# Antibody mutations at the surface of a bacterial UPF0033 protein

The target was a bacterial UPF0033 domain-containing protein. Its site comprised a helix, neighbouring strands and several loops, including the C-terminal tail.

Target sequence: MSHGNTRATPSNQSDQVDVATTPAKTLDLRGTPCPINFVRTKLTLDQMPTGTVLEVWLDPGEPIEQVPDSLSMEGYLLQSLEECAGYFVLRVSHPTSMPA

Starting antibody Fv: VH: QVQLVQSGAEVKKPGASVKVSCKASGYTFTDFYTHWVRQAPGQGLEWMGYIYPRDGETKYNEKFKGKATMTSDTSASTAYMELSSLRSDDTAVYYCARQSDKGFQFAYWGQGTTVTVSS VL: DIVMTQSPSTLSASVGDRVTITCKASQSISKKLAWYQQKPGKAPKLLISDASTLQSGVPSRFSGSGSGTEFTLTISSLQPDDFATYFCQQTYLAPLTFGQGTKLEIK

In silico complex, binder last:
Amino acid sequence: MSHGNTRATPSNQSDQVDVATTPAKTLDLRGTPCPINFVRTKLTLDQMPTGTVLEVWLDPGEPIEQVPDSLSMEGYLLQSLEECAGYFVLRVSHPTSMPA
Amino acid sequence: QVQLVQSGAEVKKPGASVKVSCKASGYTFTDFYTHWVRQAPGQGLEWMGYIYPRDGETKYNEKFKGKATMTSDTSASTAYMELSSLRSDDTAVYYCARQSDKGFQFAYWGQGTTVTVSS
Amino acid sequence: DIVMTQSPSTLSASVGDRVTITCKASQSISKKLAWYQQKPGKAPKLLISDASTLQSGVPSRFSGSGSGTEFTLTISSLQPDDFATYFCQQTYLAPLTFGQGTKLEIK
């Protein structure tokens, strides 16, 4: 079972999309304070198929300083962390290991 | 006991391909990512990527995209890594590894497979 | 990519010495750092996870500390069996990256 997403994309976008880098879901947590943003991220990951990627949007300050670290300490792998204009885009996959 | 047993050493010419195998035992193969790590002679360790055997999900270190192809056979509990268009600087020991039960450190390693690329 | 820099590259020490190896990350990795020991011709062996958690079966003379960007591995009383190369690895953000290694020579 290979790379799953068949996107009808315009020719102006790369066709080399890996399943591990393509988010299955996006969660906008801008405006959501800690720890509620972390709780919502973890609950969303728990409802997703194992090995899929969640994209999360986070504010500067406490959200970007704490949510990635909290997820990493729970055993999740951070796939990417990119700064956009005025916010951050975190991509995270959950491992197959035991939940806390 | 978790065990990863790799295929034997390979000697190849430039331009050839090689497929290294990693047979897992002592755990549910489809529950864990299988990682691949390269070590060139006298050099450090480089993470190449992983495969999740249940659905074939892969993540490649960008350095090895297009060079390495990771697959698995769940019925044989075996992961594979194929290296294409071999060059002399692909000469290295290639390890498979399984992460710990929690986190992405590597608690279990195969014995390594030496791939030598020479004219 | 997060660059992991180890120091020193080579370390000579005598049996019984206290040895410290340092690993620095190019950005914060929280406590997500692992240490490995590798002997010639062998696969790496995991010693420490999450900066300070000693793996089962690893002698208590090994310890780790640090958070953020700076981490240390300490061997409290060096034994002949500790001759090896040591690697750190960050487990925080893909791609997973290793330090370049520290060769510990017993003298």
């Amino acid at each position: 079972m290979s790379h799953g997403n068949t996107r009808a994309t315009p020719s102006n976008q790369s066709d080399q999309v890996d399943v591990a880098t393509t988010p299955a879901k996006t969660l906008d947590l801008r405006g959501t304070p800690c720890p509620i943003n972390f709780v919502r991220t973890k609950l969303t990951l728990d409802q997703m198929p194992t090995g899929t990627v969640l994209e999360v949007w986070l504010d500067p300050g406490e959200p970007i300083e704490q949510v990635p670290d909290s997820l990493s300490m729970e055993g999740y792998l951070l796939q990417s962390l990119e700064e956009c204009a005025g916010y951050f885009v975190l991509r995270v996959s959950h491992p197959t290991s035991m939940p806390a | 006991q978790v065990q990863l047993v790799q295929s034997g050493a390979e000697v190849k010419k430039p331009g050839a391909s090689v497929k290294v195998s990693c047979k897992a035992s002592g755990y549910t193969f489809t529950d864990f990512y299988t990682h691949w790590v390269r070590q060139a002679p006298g050099q450090g360790l480089e993470w190449m990527g992983y495969i999740y055997p249940r659905d074939g999900e892969t993540k490649y270190n960008e350095k090895f995209k297009g060079k390495a192809t990771m697959t698995s056979d769940t019925s044989a509990s075996t992961a594979y890594m194929e290296l294409s268009s071999l060059r002399s600087d692909d000469t290295a020991v290639y390890y498979c590894a399984r992460q710990s039960d929690k986190g992405f450190q590597f608690a279990y390693w195969g014995q390594g497979t030496t791939v030598t690329v020479s004219s | 990519d997060i660059v992991m820099t180890q120091s020193p590259s080579t370390l000579s020490a005598s049996v019984g010495d206290r040895v410290t190896i340092t690993c620095k990350a190019s950005q914060s990795i929280s406590k997500k750092l692992a240490w490995y020991q590798q002997k010639p011709g062998k696969a790496p062996k995991l010693l420490i996870s999450d900066a300070s958690t000693l793996q089962s079966g690893v002698p208590s003379r090994f310890s780790g500390s640090g958070s953020g960007t700076e981490f240390t591995l300490t061997i409290s009383s060096l034994q002949p069996d500790d001759f090896a190369t040591y690697f750190c690895q960050q487990t925080y953000l893909a791609p997973l990256t290793f330090g370049q290694g520290t060769k510990l020579e017993i003298k």

All structures and effects on binding were computed predictions, not measurements. Numbering is sequential along each chain; H: and L: mark the binder's heavy and light chains, and target residues have no prefix. Each variant was made from the best design so far, the incumbent, and discarded unless it replaced it.

## CDR-H3 and the contacts around S72, L78 and H94

The first variant combined H:D101E, L:K32R and L:A94E, at positions that hydrogen-bonded to S97, S72 and L78, respectively. Given these mutations, it was expected to fall far short of the starting design in binding. No reliable pose emerged. A charge at L:94, beside hydrophobic L78, may have been unfavourable.

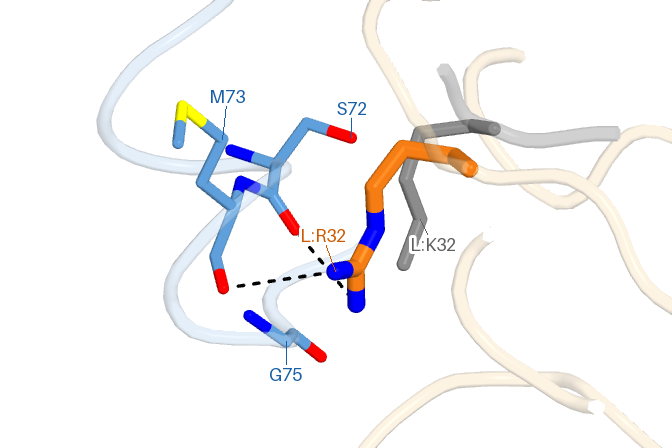
L:K32R near S72, M73 and G75, with the old side chain gray, the new one orange and target residues blue. Only one of the repeated predictions is pictured each time, with dashes for its possible hydrogen bonds; the text follows the consensus of the predictions, so the two can differ.

H:Y33T and L:L93W replaced a tyrosine bonded to the H94 backbone and a leucine lying against L78 and S80. By the model's reckoning, this was a much weaker binder than the incumbent. Its placement was uncertain, though tryptophan could have crowded the strand.

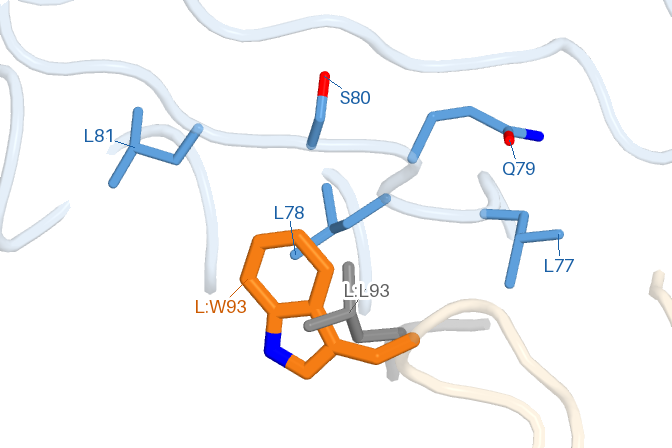
L:L93W beside target residues L77 to L81.

H:G103S, H:F104W and L:K32R changed a glycine grazing G75, a phenylalanine against L77 and P95, and a lysine against S72 and M73. In short, better binding was predicted, and the variant became the incumbent. In a shifted pose, H:W104 covered L77 to Q79 and bonded to the L78 backbone, L:R32 bonded to both the side chain and backbone of S72, and H:S103 brushed L77. The added hydrogen-bond donors of tryptophan and arginine plausibly helped, although neither was isolated.

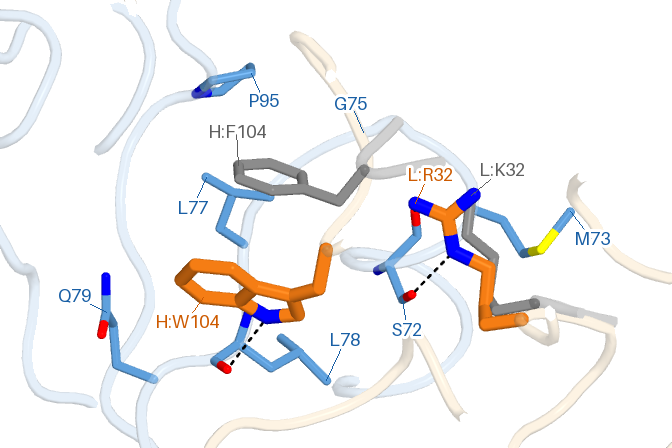
H:F104W and L:K32R with S72, M73, L77, L78, Q79 and P95.

## CDR-H2, CDR-L3 and neighbouring loops

H:G56D and H:K102M altered a glycine without stable contacts and a lysine resting on G75. Relative to the incumbent, they greatly weakened the predicted association. The binder moved, with H:D56 grazing V19 and H:M102 meeting P99. Losing glycine's flexibility may have strained CDR-H2.

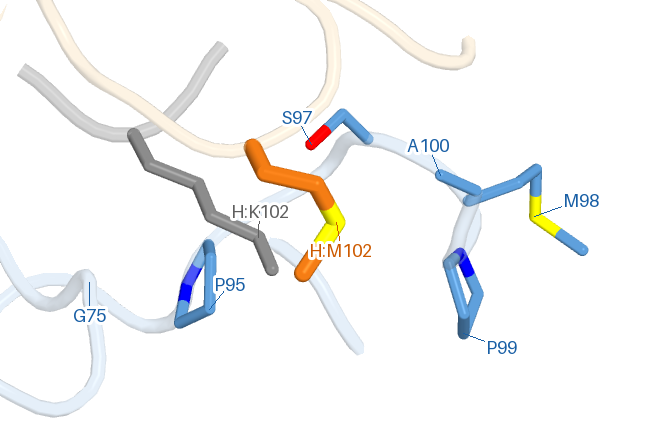
H:K102M with G75 and tail residues including P99.

Next came H:D55I, H:E57S, L:A94L and L:L96F. H:E57 had touched A20, and L:A94 had met Q79 and paired backbones with L78; the other two lacked steady contacts. The modelled grip tightened, and all four mutations were carried forward. L:L94 kept the backbone bond and joined L:F96 on L77, H:I55 reached G51, and H:S57 skimmed V19 and G51. As the pose adjusted, H:W104 switched its hydrogen bond to the G75 backbone. Fuller burial of hydrophobic L77 was a plausible contributor.

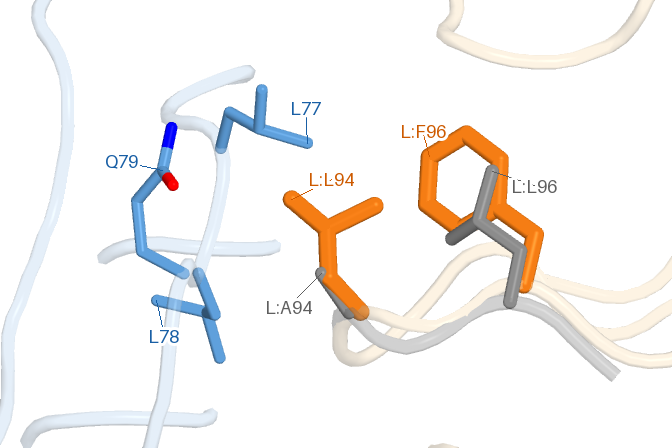
L:A94L and L:L96F with L77, L78 and Q79.

H:Y50H, H:R54T, H:G56Q and L:Y92S replaced, respectively, a tyrosine on L77 and Q79, an arginine bonded to T50, a non-contacting glycine, and a tyrosine bonded to D69 amid P68, S72 and L78. In predicted binding, the advantage went to the incumbent by a wide margin. The complex could not be modelled reliably; serine at L:92 was perhaps too short to bridge helix and strand.

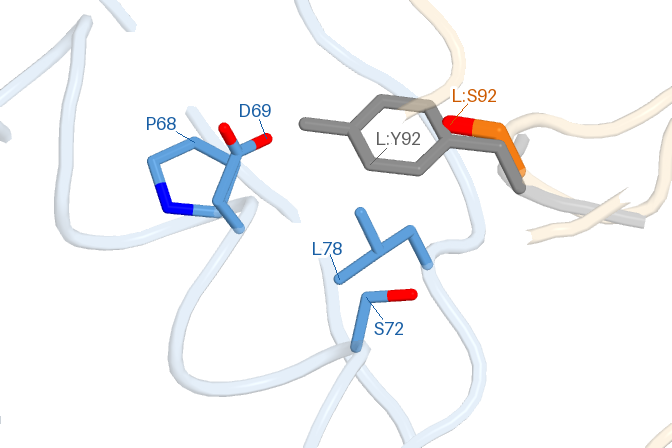
L:Y92S, overlaid on the earlier pose, with P68, D69, S72 and L78.

H:Y33W and L:Y92R exchanged one tyrosine lying on L77 and T96 and another bridging D69 and L78. With this pair, binding was expected to fall well below the incumbent's. No dependable pose resulted. Arginine might pair with D69, but probably could not reproduce the ring's packing.

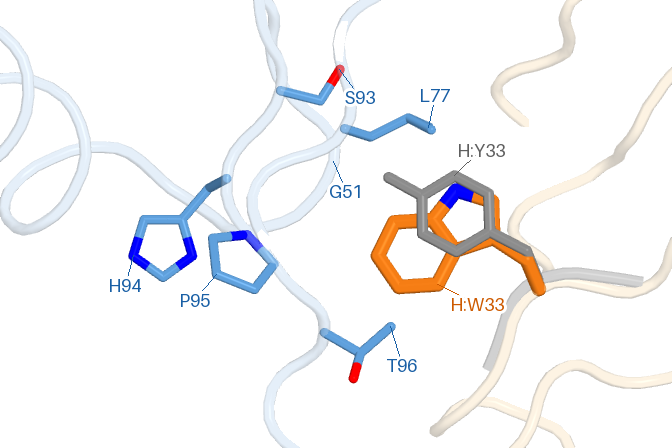
H:Y33W, overlaid on the earlier pose, with L77, H94 and T96.

H:Y50R, H:I55L and L:R32S changed the residues touching L77 and Q79, G51, and S72, respectively. The model judged the variant a far weaker binder. In a displaced pose, hydrogen bonds to Q79 and S72 survived, but packing diminished at all three positions, suggesting that those bonds alone were insufficient.

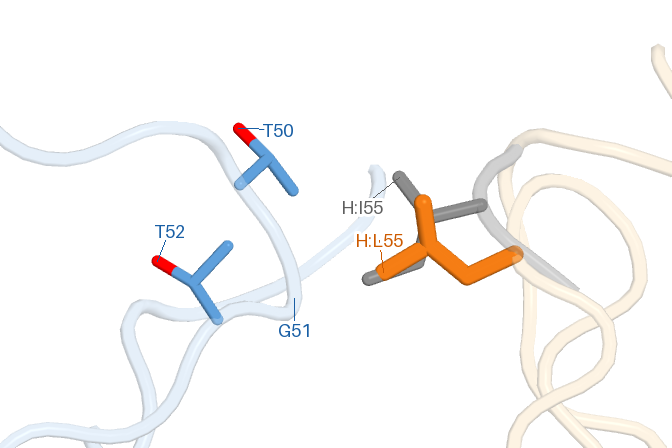
H:I55L with T50, G51 and T52.

H:D31F, H:S57D and L:S30N, at marginal contacts near T96, G51 and D69, accompanied L:R32Y, at the arginine bonded to S72. The computed verdict was much worse binding. With no trustworthy pose, the cause stayed unclear, though a rigid ring may have fitted poorly against S72.

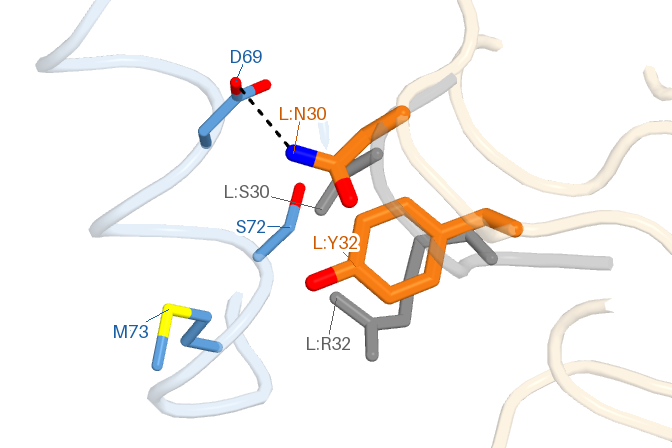
L:R32Y and L:S30N with D69, S72 and M73.

H:G56F and H:T58S altered the non-contacting glycine and a threonine bonded to the V17 backbone, while L:Y92V and L:L94F altered the D69 partner and the leucine on L77 and Q79. Together they sharply weakened the modelled association. The geometry was unresolved; valine may have left a gap while phenylalanine crowded the strand.

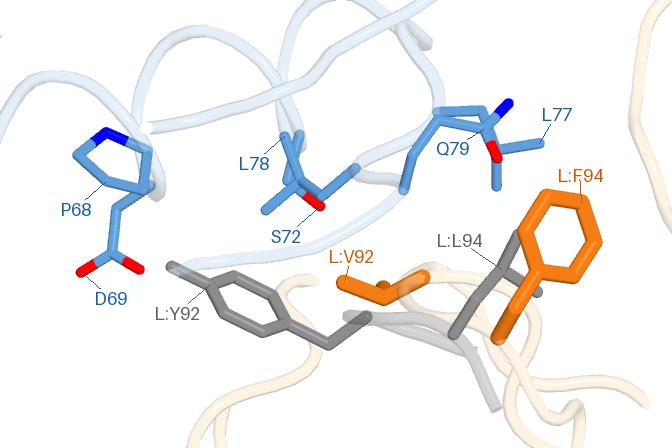
L:Y92V and L:L94F with D69, S72, L77, L78 and Q79.

## The heavy chain around H94 and T50

H:Y33D and H:Y50N removed two tyrosines from L77; the first also touched T96, and the second bonded to Q79. The predicted hold on the target became firmer, making this variant the incumbent. H:D33 hydrogen-bonded to H94, whereas H:N50 made no lasting contact. The binder resettled, bringing H:D31 onto M98, H:F32 onto T96 and H:Y52 onto H94. Carboxylate suits histidine as a partner, and the smaller side chains may together have let the tail approach.

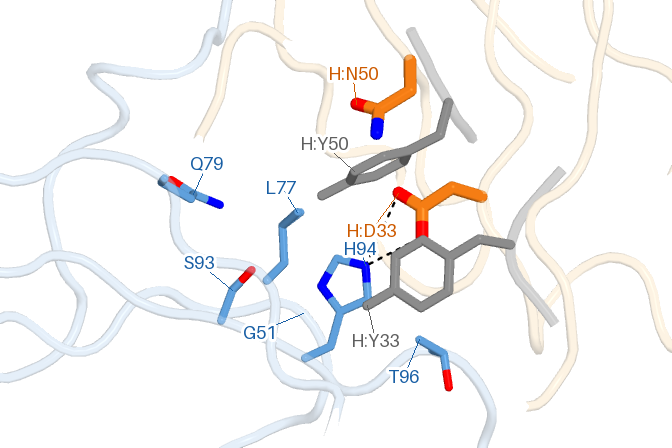
H:Y33D and H:Y50N with L77, Q79, H94 and T96.

H:F32T, H:P53Y, H:S57R and L:L94H replaced a ring on T96 and S97, a non-contacting proline, a serine grazing G51, and the leucine on L77 and Q79. The binding prediction strongly favoured the incumbent. No credible pose was found, possibly reflecting lost hydrophobic packing or a loop no longer braced by proline.

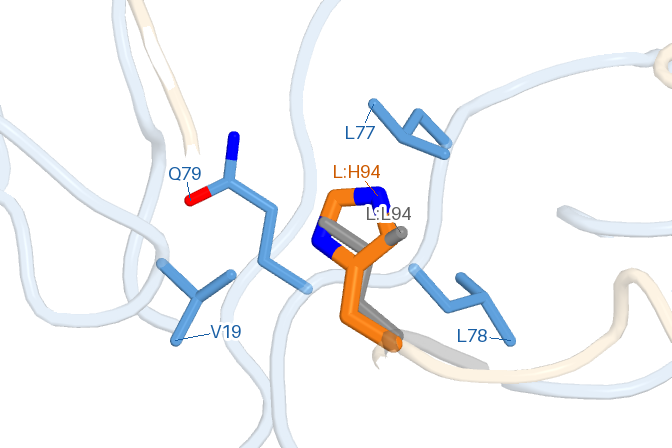
L:L94H, overlaid on the earlier pose, with V19, L77, L78 and Q79.

H:R54G and H:W104V shortened an arginine on T50 and M98 and the tryptophan, which now bonded to G75 and lay among L77, H94, P95 and T96. The variant was expected to trail the incumbent greatly in binding. H:G54 lost contact, H:V104 only brushed G75, and H:D33 slid from H94 to T96. Valine probably could not fill the space between strand and tail.

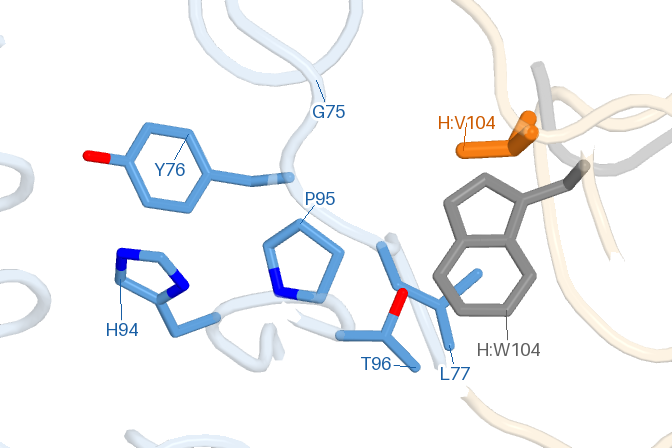
H:W104V with G75, L77, H94, P95 and T96.

H:R54N, H:S57R and H:T58S changed the same arginine and two residues lightly touching G51, D18 and T21. By the model's estimate, this was a weaker binder. H:R57 reached A20 and H:S58 stayed peripheral, but H:N54 disengaged, and the shifted pose lost the H:D33 bond to H94 and CDR-H1 packing on T96 and M98. The long arginine at H:54 may have helped steady the tail.

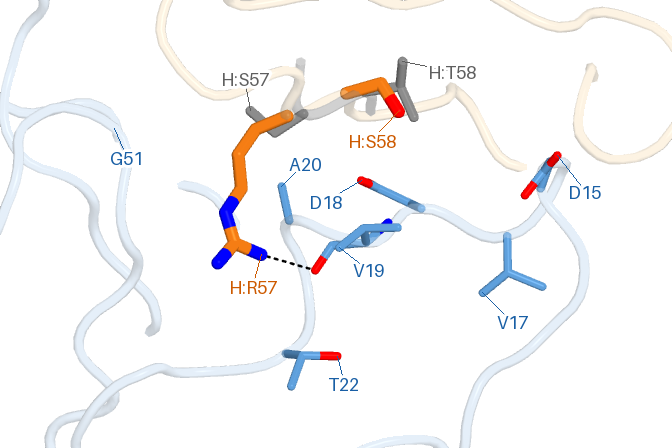
H:S57R and H:T58S with D18, V19, A20 and G51.

## Across the helix, strand and tail

L:R32L and L:F96M replaced the arginine bonded to S72 and the ring on L77. In brief, much poorer binding was predicted. L:L32 still touched S72 without bonding, L:M96 scarcely reached L77, and the heavy chain lost packing on T96. Both the polar bond and the ring's broad face may have mattered.

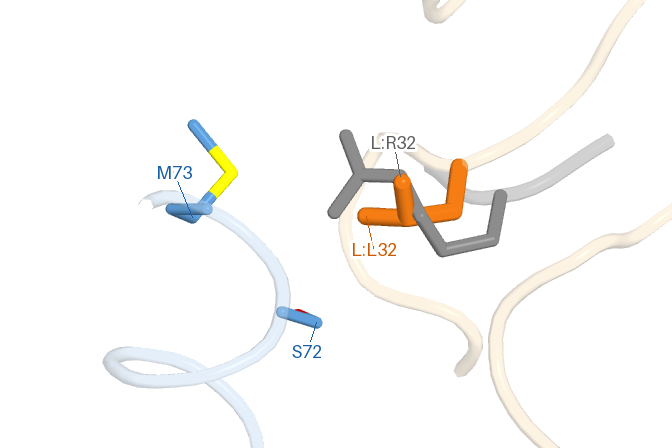
L:R32L with S72 and M73.

H:D33T, H:K59R and H:W104N altered the H94 partner, a lysine skimming V17, D18 and Q79, and the tryptophan between strand and tail. Compared with the incumbent, the computed association was far weaker. In a rearranged pose, H:T33 bonded to T96 and H:R59 to S93, while H:N104 made no stable contact. The new polar bonds apparently could not repay the lost aromatic burial.

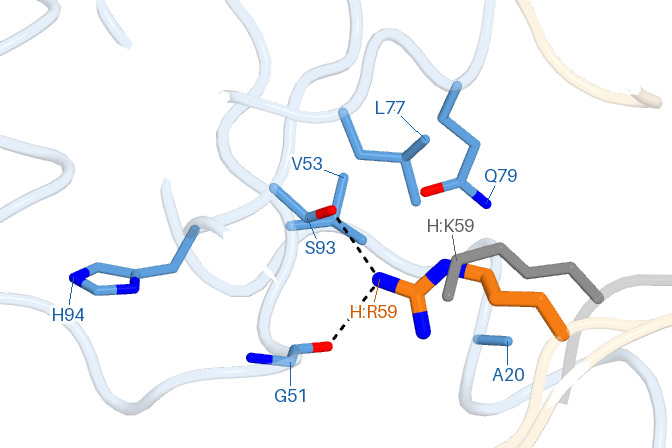
H:K59R with L77, Q79, S93 and H94.

H:F32W, H:Q99L and H:K102T changed residues that respectively covered, bonded to and grazed T96, and L:L93D changed the leucine on L78, S80 and L81. The modelled grip loosened severely. Placement was unreliable, but a charge among leucines and the loss of glutamine's hydrogen bond were plausible costs.

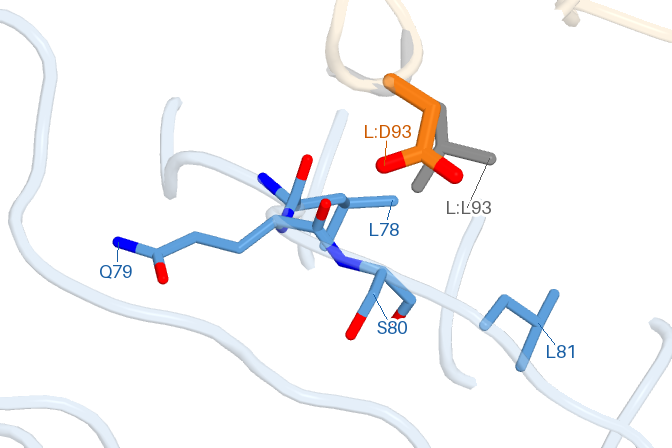
L:L93D, overlaid on the earlier pose, with L78 to L81.

H:Y52F, H:P53A, L:S30D and L:L94F replaced a tyrosine on T50, G51 and H94, the non-contacting proline, a serine grazing D69, and the leucine on L77 and Q79. In predicted binding, the incumbent held a large advantage. No secure pose emerged; repulsion from D69 or crowding at L:94 could have contributed.

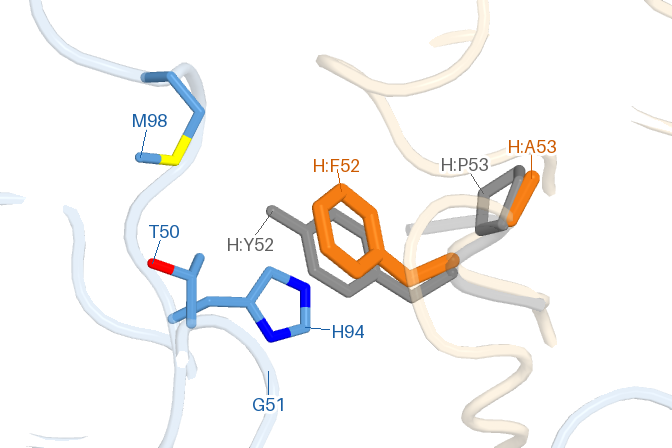
H:Y52F and H:P53A, overlaid on the earlier pose, with T50, G51, H94 and M98.

## The whole interface

The best design carried H:Y33D, H:Y50N, H:D55I, H:E57S, H:G103S, H:F104W, L:K32R, L:A94L and L:L96F. It was predicted to bind far better than the start, through a confidently modelled interface.

Final sequence: VH: QVQLVQSGAEVKKPGASVKVSCKASGYTFTDFDTHWVRQAPGQGLEWMGNIYPRIGSTKYNEKFKGKATMTSDTSASTAYMELSSLRSDDTAVYYCARQSDKSWQFAYWGQGTTVTVSS VL: DIVMTQSPSTLSASVGDRVTITCKASQSISKRLAWYQQKPGKAPKLLISDASTLQSGVPSRFSGSGSGTEFTLTISSLQPDDFATYFCQQTYLLPFTFGQGTKLEIK

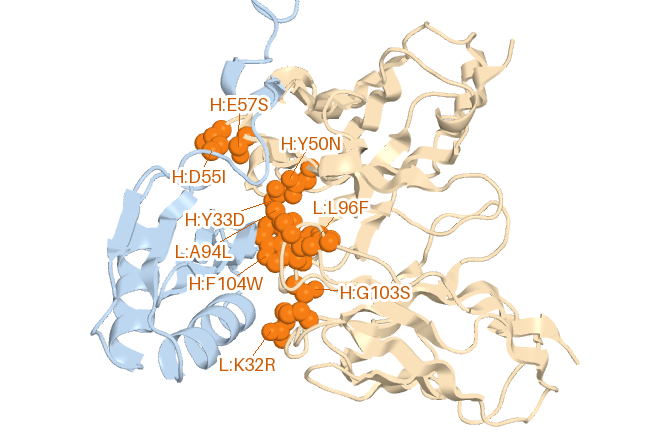
The final complex, with the target pale blue, the binder pale orange and side chains that differ from the start as orange spheres.

Because mutations always came in groups, preferences at single positions remain inferences. The predictions favoured hydrophobic cover of the L77 to L81 strand: tryptophan at H:104, leucines at L:93 and L:94, and phenylalanine at L:96, with L:94 pairing backbones with L78. At the helix they favoured side chains that both pack and hydrogen-bond, namely L:Y92 on D69 and L:R32 on S72. Around H94, T50 and the tail, they favoured a small acceptor at H:33, aromatics at H:32 and H:52, arginine at H:54 and isoleucine at H:55, supported by hydrogen bonds from H:Q99 and the H:D101 backbone.

The predictions disfavoured variants that shrank H:W104 or H:R54, replaced L:Y92 or L:R32, put charged or aromatic residues at L:93 or L:94, or disturbed H:P53 or H:G56, which probably shape CDR-H2.